The target was the sulfurtransferase complex subunit TusC from Gammaproteobacteria.

Target sequence: MSQPSKKILVVNRKSPYGSLRSREAIDTLLVASAYGVDVSALYLDDGVFQLVKSQHPEQIQSKNIAKMVSAFEMYDLKNIYVDEQSIAYRGLQAQDFVTPVKVLNTDQIKSLLHQQDQILSF

Starting minibinder: SILRRELGPDADEFIRKMERRVYEKLGGDEELIRRFKELFKRLPLDVVAAKMGKRALRKGKKPADVVDEFLKTAFYLFELELEAAQ

Predicted complex (target, then binder):
């Protein structure tokens, strides 16, 4: 079959702390990926904290989101992108994250957004 | 069942091992097992399990050999489900 699949991007801007939106975004990513949808995730601003390994007991809510993020590999969700400026500003590096990511600069993010048939913001 | 459809004759061993591991993990608590089965359909972990089992077959391995790897992540997701209900 040669019909192109729709490309969907889920954009995550919000911290995992005190928000149900990050859980809804992850559920969308997991379900879409399980059914073979061409779905990608972009993390920027405080959304980058959703990917961070929890090393402190007082960060229980962030720990729960990290457990959900650790499922991305099992679901074959491979296109997980993070904004370079967002992680640099927050002192984060790719090794701080619970799942493999691709770090994108501003021009690459613009190109990514242009390639999508649908963008879902949480 | 997608597991029987996708894994054919290997599905029964996969399902029996998975059910045994879930029973052991949840201490035979029927309500927790029911809630796990509900999550299993919702996320849809049965689709993911079928894909992992097929990948094992393509590598010449038994689908049941991936049950423990699969359940490690599935139990993480279940823990989050239980915490959200509190």
């Amino acid at each position: 079959m040669s019909q192109p699949s729709k490309k969907i991007l889920v954009v995550n801007r919000k911290s995992p702390y005190g928000s149900l939106r990050s859980r809804e975004a992850i559920d969308t990513l997991l379900v879409a990926s399980a059914y073979g949808v061409d779905v990608s995730a972009l993390y920027l601003d405080d959304g980058v904290f959703q990917l961070v390994k929890s090393q402190h007991p007082e960060q229980i809510q962030s720990k729960n989101i990290a457990k959900m993020v650790s499922a991305f590999e099992m679901y074959d969700l491979k296109n997980i992108y993070v904004d370079e400026q967002s992680i640099a500003y927050r002192g984060l590096q790719a090794q701080d994250f619970v799942t493999p990511v691709k770090v994108l600069n501003t021009d690459q993010i613009k190109s990514l957004l242009h390639q999508q048939d649908q963008i879902l913001s949480f | 069942s997608i597991l029987r459809r996708e894994l054919g004759p290997d599905a029964d061993e996969f399902i029996r091992k998975m059910e045994r591991r879930v029973y052991e993990k949840l201490g035979g608590d029927e309500e927790l097992i029911r809630r796990f089965k509900e999550l299993f359909k919702r996320l849809p972990l049965d689709v993911v399990a079928a894909k992992m089992g097929k990948r094992a077959l393509r590598k010449g391995k038994k689908p049941a050999d991936v049950v423990d790897e699969f359940l490690k992540t599935a139990f993480y997701l279940f823990e989050l489900e239980l915490e959200a209900a509190q």

None of these binders was made or tested, and all structures and binding outcomes are computed predictions.

## Candidate 1: L43F

Binder L43, in helix 3, hydrogen-bonded through its backbone to target Y75. Swapping it for phenylalanine gave a poorer predicted binder. The model could not place this candidate reliably, so no contacts were available to explain the loss.

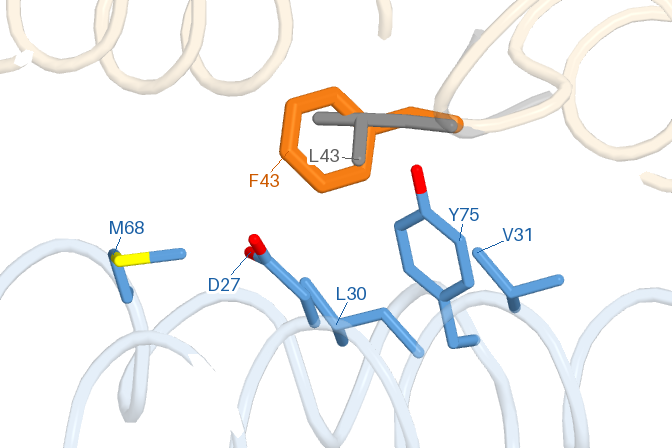
L43F is shown near target D27, L30, V31, M68 and Y75, with the old side chain gray, the new one orange and target residues blue. In every panel, a dashed line is a polar contact in that particular model; the description keeps to bonds found in a majority of the models.

## Candidate 2: P9A/L39F/L43K/T73A

Binder P9, in a loop, and L39, in helix 3, had no lasting target contacts. L43 bonded to target Y75, and T73 in helix 5 lay against target A71 and M74. The candidate came out behind in the prediction.

K43 kept the backbone bond and took over binder R42's salt bridge to target D27. A73 lost target A71, while binder L77 gained target Y75. Thinner packing at position 73 may have contributed, but no swap was isolated.

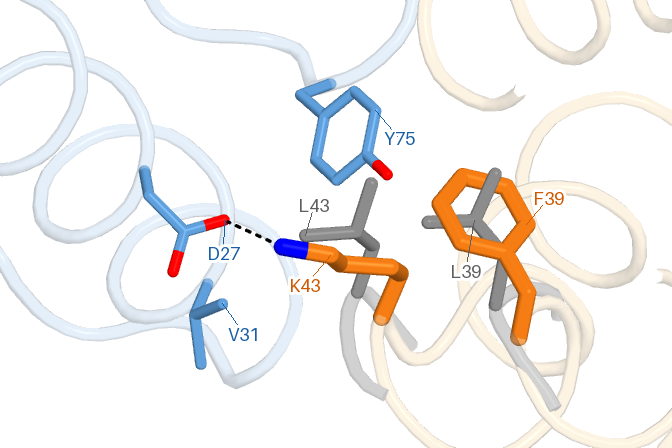
L43K and L39F are shown with target D27, V31 and Y75.

## Candidate 3: E83M

Binder E83, in helix 5, hydrogen-bonded to target N64. With methionine there, the design was a poorer predicted binder. M83 still touched N64 but made no hydrogen bond, suggesting that a carboxylate suited this amide better than a nonpolar chain did.

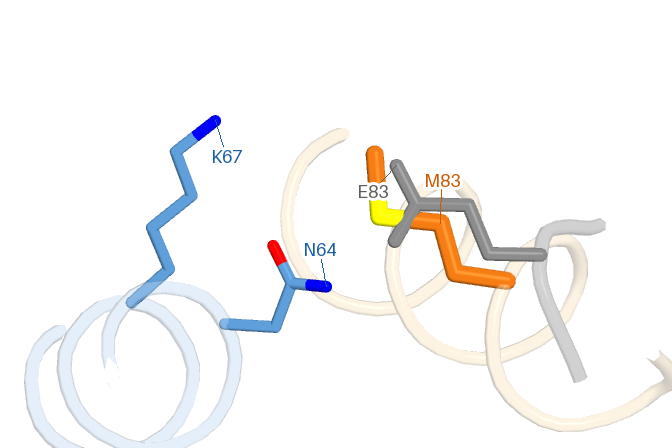
E83M is shown beside target N64 and K67.

## Candidate 4: L77F

In helix 5, binder L77 rested on a hydrophobic patch formed by target L30, M68 and A71. Phenylalanine fell behind in the prediction, and its binding arrangement was uncertain. The rigid ring may have been too bulky for a space that accommodated leucine.

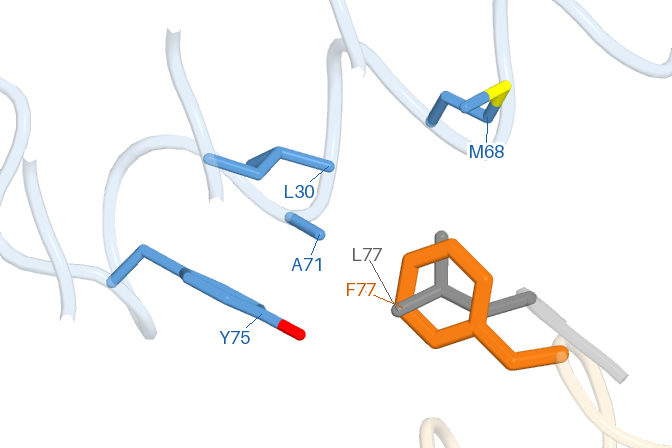
L77F is shown among target L30, M68, A71 and Y75.

## Candidate 5: Y76N

Binder Y76, also in helix 5, leaned against target K67. The swap to asparagine produced a far better predicted binder, which became the best design so far.

N76 had no persistent target partner, and binder E79 lost its salt bridge to K67, so the contacts did not explain the gain. Possibly, removing a large ring let the helix settle more comfortably.

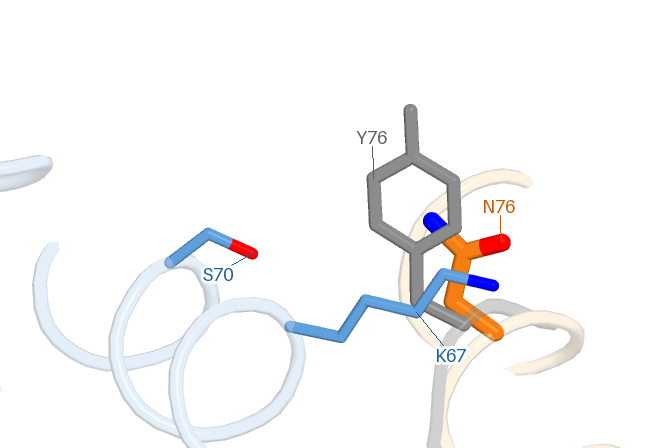
Y76N is shown with target K67 and S70.

## Candidate 6: R42K/L43K/P44G/V48I

In helix 3, binder R42 paired with target D27 and L43 bonded to target Y75. Loop residue P44 touched target A34 and Y35, while V48 in helix 4 met target M74 and Y75. Together, the swaps came out behind the Y76N design in the prediction.

The D27 salt bridge again passed to K43, leaving K42 grazing target V31. G44 only brushed its partners, and binder L77 lost target A71, although I48 gained target A34 and binder V47 reached Y35. A looser loop or a charge at position 43 could have been responsible.

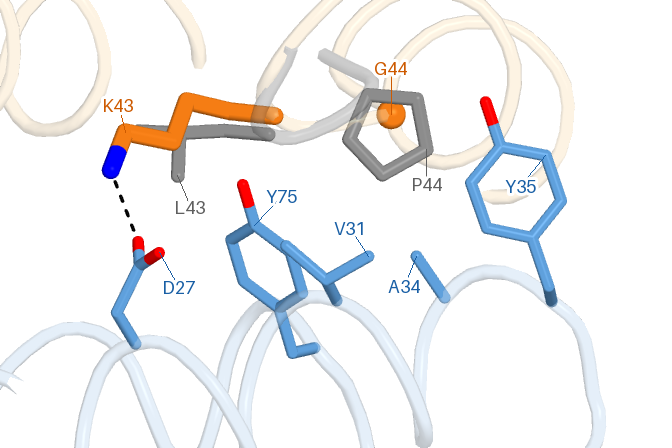
L43K and P44G are shown with target D27, V31, A34, Y35 and Y75.

## Candidate 7: L43F

Binder L43, with its backbone bond to target Y75, was again swapped for phenylalanine, now alongside N76. The result was a poorer predicted binder.

F43 kept the bond and reached target L30 and M68, and binder E79 regained target K67, but binder L77 lost target A71. The ring may have intruded on the patch that L77 used.

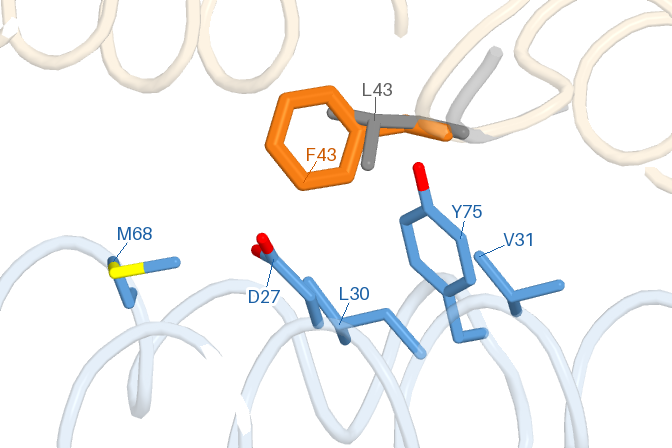
L43F is shown with target D27, L30, V31, M68 and Y75.

## Candidate 8: K51S

From helix 4, binder K51 donated a hydrogen bond to the backbone of target A34. Serine came out far behind in the prediction. S51 held no stable contact, probably because it was too short to span the gap, and the return of binder E79's salt bridge to target K67 did not compensate.

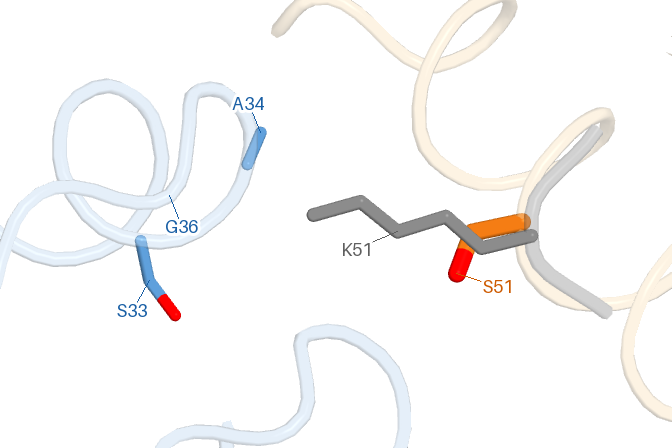
K51S is shown near target S33, A34 and G36.

## Candidate 9: E81D

Binder E81, in helix 5, had no regular contact with the target. Shortening it to aspartate left predicted binding about the same, and the swap was not kept. D81 also lacked a partner, which fit a neutral change that preserved the charge.

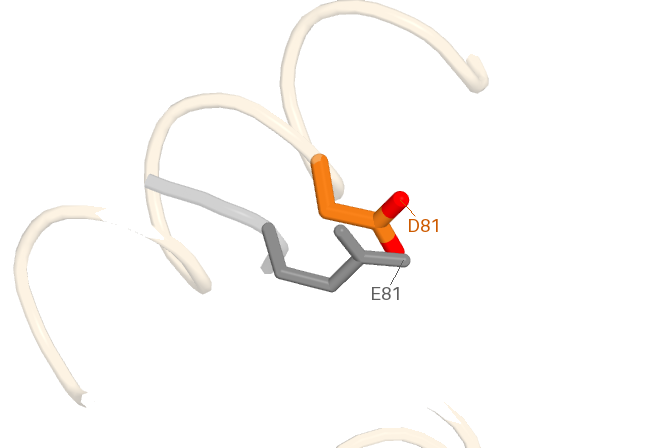
E81D is shown with no target residue close enough to draw.

## Candidate 10: R42K/L43K/L77G/L80F

Binder R42 and L43 engaged target D27 and Y75, respectively. In helix 5, L77 touched target M68 and A71, and L80 touched target N64, K67 and M68. This candidate was a far poorer predicted binder.

No dependable complex emerged. Glycine would remove L77's hydrophobic contacts and could destabilize the helix, though the other swaps may have shared the blame.

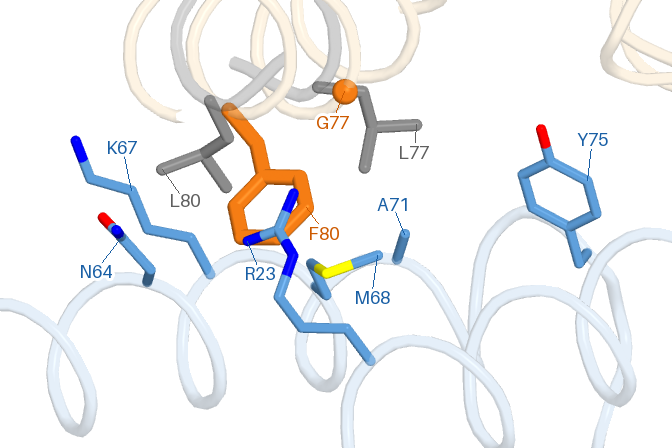
L80F and L77G are overlaid on the earlier design's pose, near target R23, N64, K67, M68, A71 and Y75.

## Candidate 11: L43M/P44E/R55A/L80A

Binder L43 bonded to target Y75, P44 touched target A34 and Y35, and L80 met target N64, K67 and M68. R55, in helix 4, formed a salt bridge with target D76. The candidate finished about level in the prediction and was set aside.

M43 added contacts with target D27, L30 and V31, and E44 hydrogen-bonded to Y35, while A55 lost D76 and A80 lost K67. Binder N76, L77 and E79 gained target S70, Y75 and K67, respectively. Gains and losses may have cancelled.

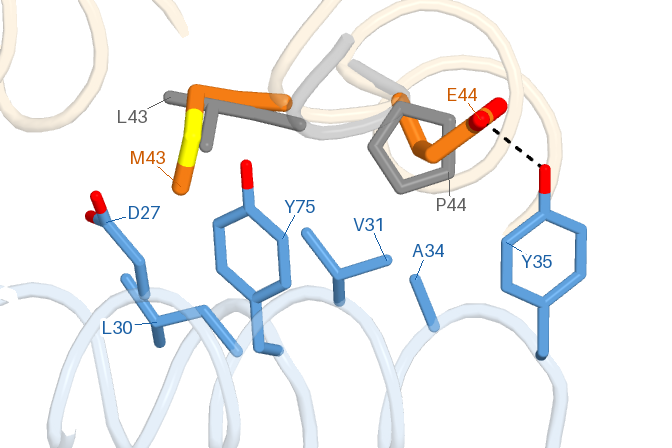
L43M and P44E are shown with target D27, L30, V31, A34, Y35 and Y75.

## Candidate 12: P44W

Binder P44 sat in the loop between helices 3 and 4, against target A34 and Y35. Tryptophan made the design a poorer predicted binder. It kept both contacts and added target V31, so the cost may have come from fitting a bulky ring into a tight turn.

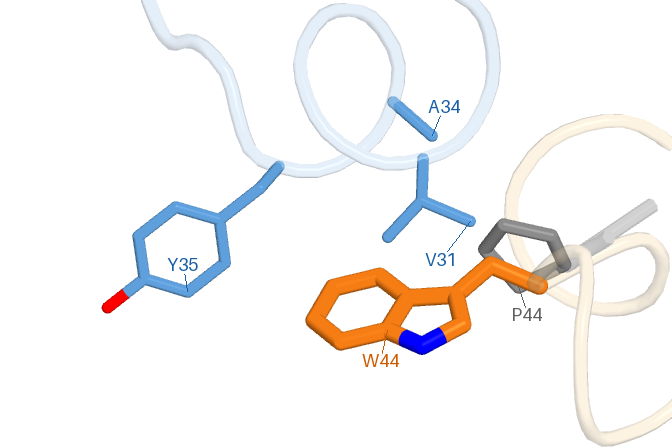
P44W is shown beside target V31, A34 and Y35.

## Candidate 13: K25E/P44A/R55K/E81D

Binder K25, in helix 2, and E81 had no consistent target partners. P44 touched target A34 and Y35, and R55 paired with target D76. The candidate came out ahead in the prediction, and all four swaps joined Y76N in the best design so far.

A44 retained only Y35, D81 formed a salt bridge with target R23, and neither E25 nor K55 held a contact. Binder L43 gained target D27 and V47 gained Y35, although binder R42 approached the like-charged R23. The smaller loop residue and the new bridge may both have helped, but E81D alone had been neutral.

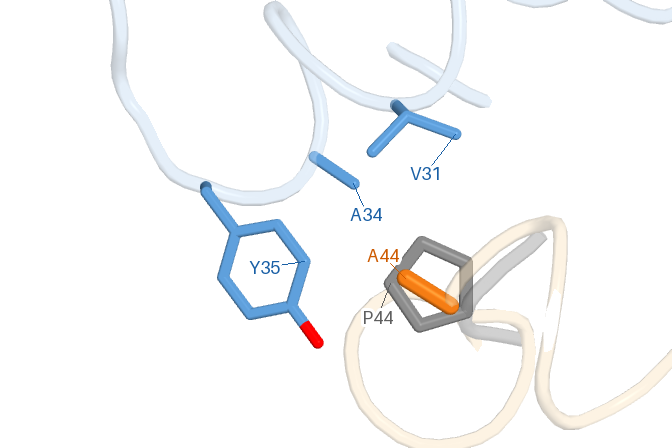
P44A is shown with target V31, A34 and Y35.

## Candidate 14: L45M/L77E/L80A/D81W

Binder L45, in helix 4, touched target Y75, and L77 lay against target L30 and A71. L80 met target N64 and K67 and made a backbone hydrogen bond to target R23, which also paired with D81. The prediction put this candidate far behind.

Its position on the target was unresolved. Placing a carboxylate on L77's hydrophobic patch was a plausible cause, though inseparable from the other swaps.

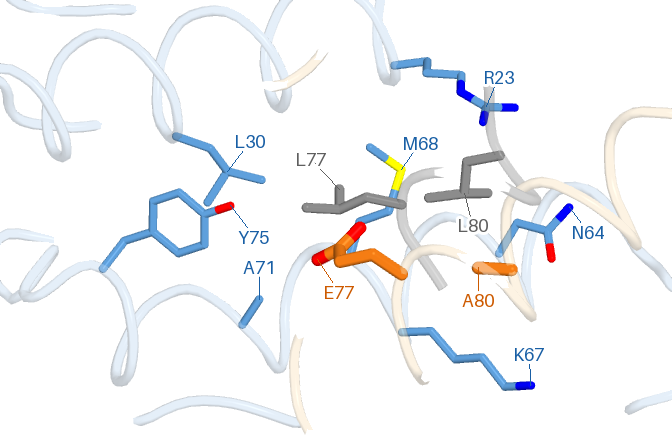
L77E and L80A are shown with target R23, L30, N64, K67, M68, A71 and Y75.

## Candidate 15: A44P

Binder A44, touching target Y35, was returned to proline. The reversal gave a poorer predicted binder. P44 regained target A34, but binder L43 lost its contact with target D27. This isolated a benefit of alanine, which perhaps let the loop seat its neighbor better.

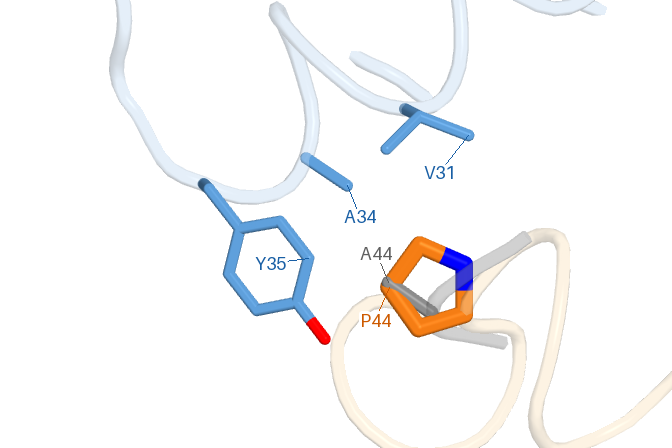
A44P is shown near target V31, A34 and Y35.

## Candidate 16: L39D/R42Q/V48M/T73Y

Binder L39 had no stable target contact, R42 paired with target D27 near target R23, and V48 met target M74 and Y75. T73 hydrogen-bonded to target S70 and touched target A71 and M74. These swaps yielded a far poorer predicted binder.

The model found no trustworthy placement. Larger residues at 48 and 73 may have crowded M74, or aspartate at 39 may have disturbed the binder's fold.

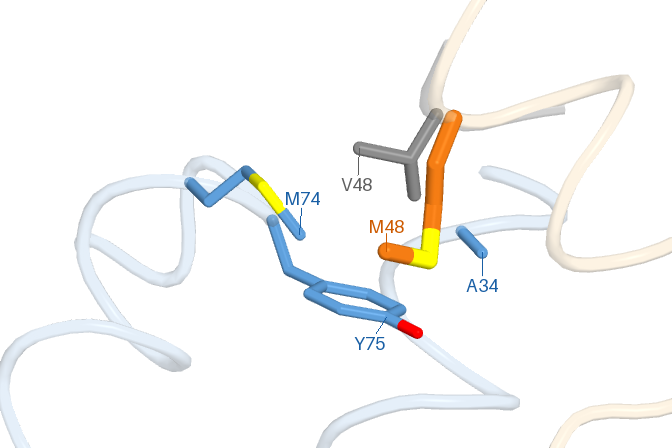
V48M is overlaid on the earlier design's pose, beside target A34, M74 and Y75.

## Candidate 17: R42G

Binder R42 lay near both the negative D27 and the positive R23 of the target. With glycine there, predicted binding was essentially unchanged, and the swap was not adopted.

G42 only skimmed target V31, while binder E83 gained a salt bridge to target K67. That bridge and relief from repulsion may have offset the loss of D27.

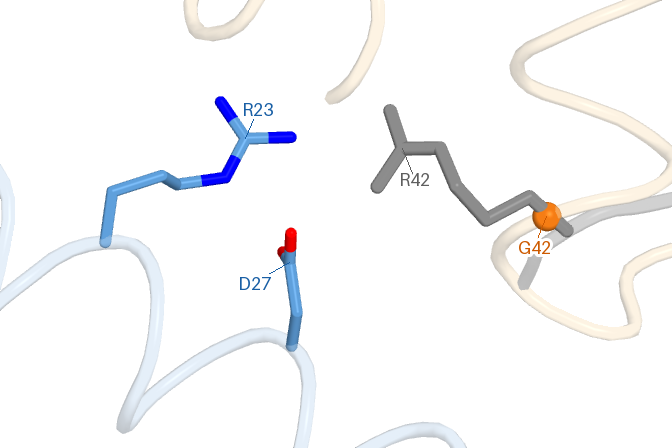
R42G is shown with target R23 and D27.

## The resulting design

Candidate 13 was the best overall. It carried K25E/P44A/R55K/Y76N/E81D and was a far better predicted binder than the start, with a confidently modelled interface.

Final sequence: SILRRELGPDADEFIRKMERRVYEELGGDEELIRRFKELFKRLALDVVAAKMGKKALRKGKKPADVVDEFLKTAFNLFELDLEAAQ

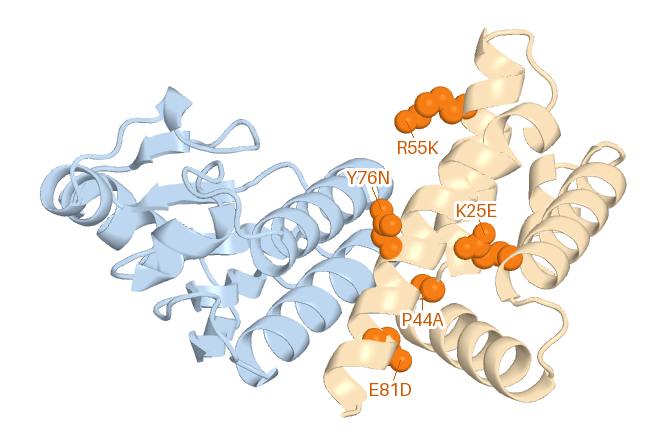
The final complex is shown with the target pale blue, the binder pale orange and side chains that differ from the start as orange spheres.

## What the predictions favored

The predictions favored a compact, largely nonpolar core. Binder L45, V48, M52, F70, T73 and L77 covered target L30, A71, M74 and Y75, while binder A44 and V47 met target Y35. Leucine was preferred over phenylalanine at 43 and 77, and alanine over proline at 44, where tryptophan also fared poorly. The large gain came from asparagine in place of tyrosine at binder position 76.

Around that core, they favored a long hydrogen-bond donor at 51 for the backbone of target A34, and glutamate over methionine at 83. Binder E79 and D81 complemented target K67 and R23, with binder L80 contacting both. The salt bridges from binder R42 and R55 appeared dispensable.

The clearest things to avoid were serine at 51 and aromatic rings at 43, 44, 76 or 77, even when they added contacts. Lysine at 43, glycine or glutamate at 77, and larger residues at 48 and 73 also accompanied poorer predicted binding, but were tried only in combination with other swaps.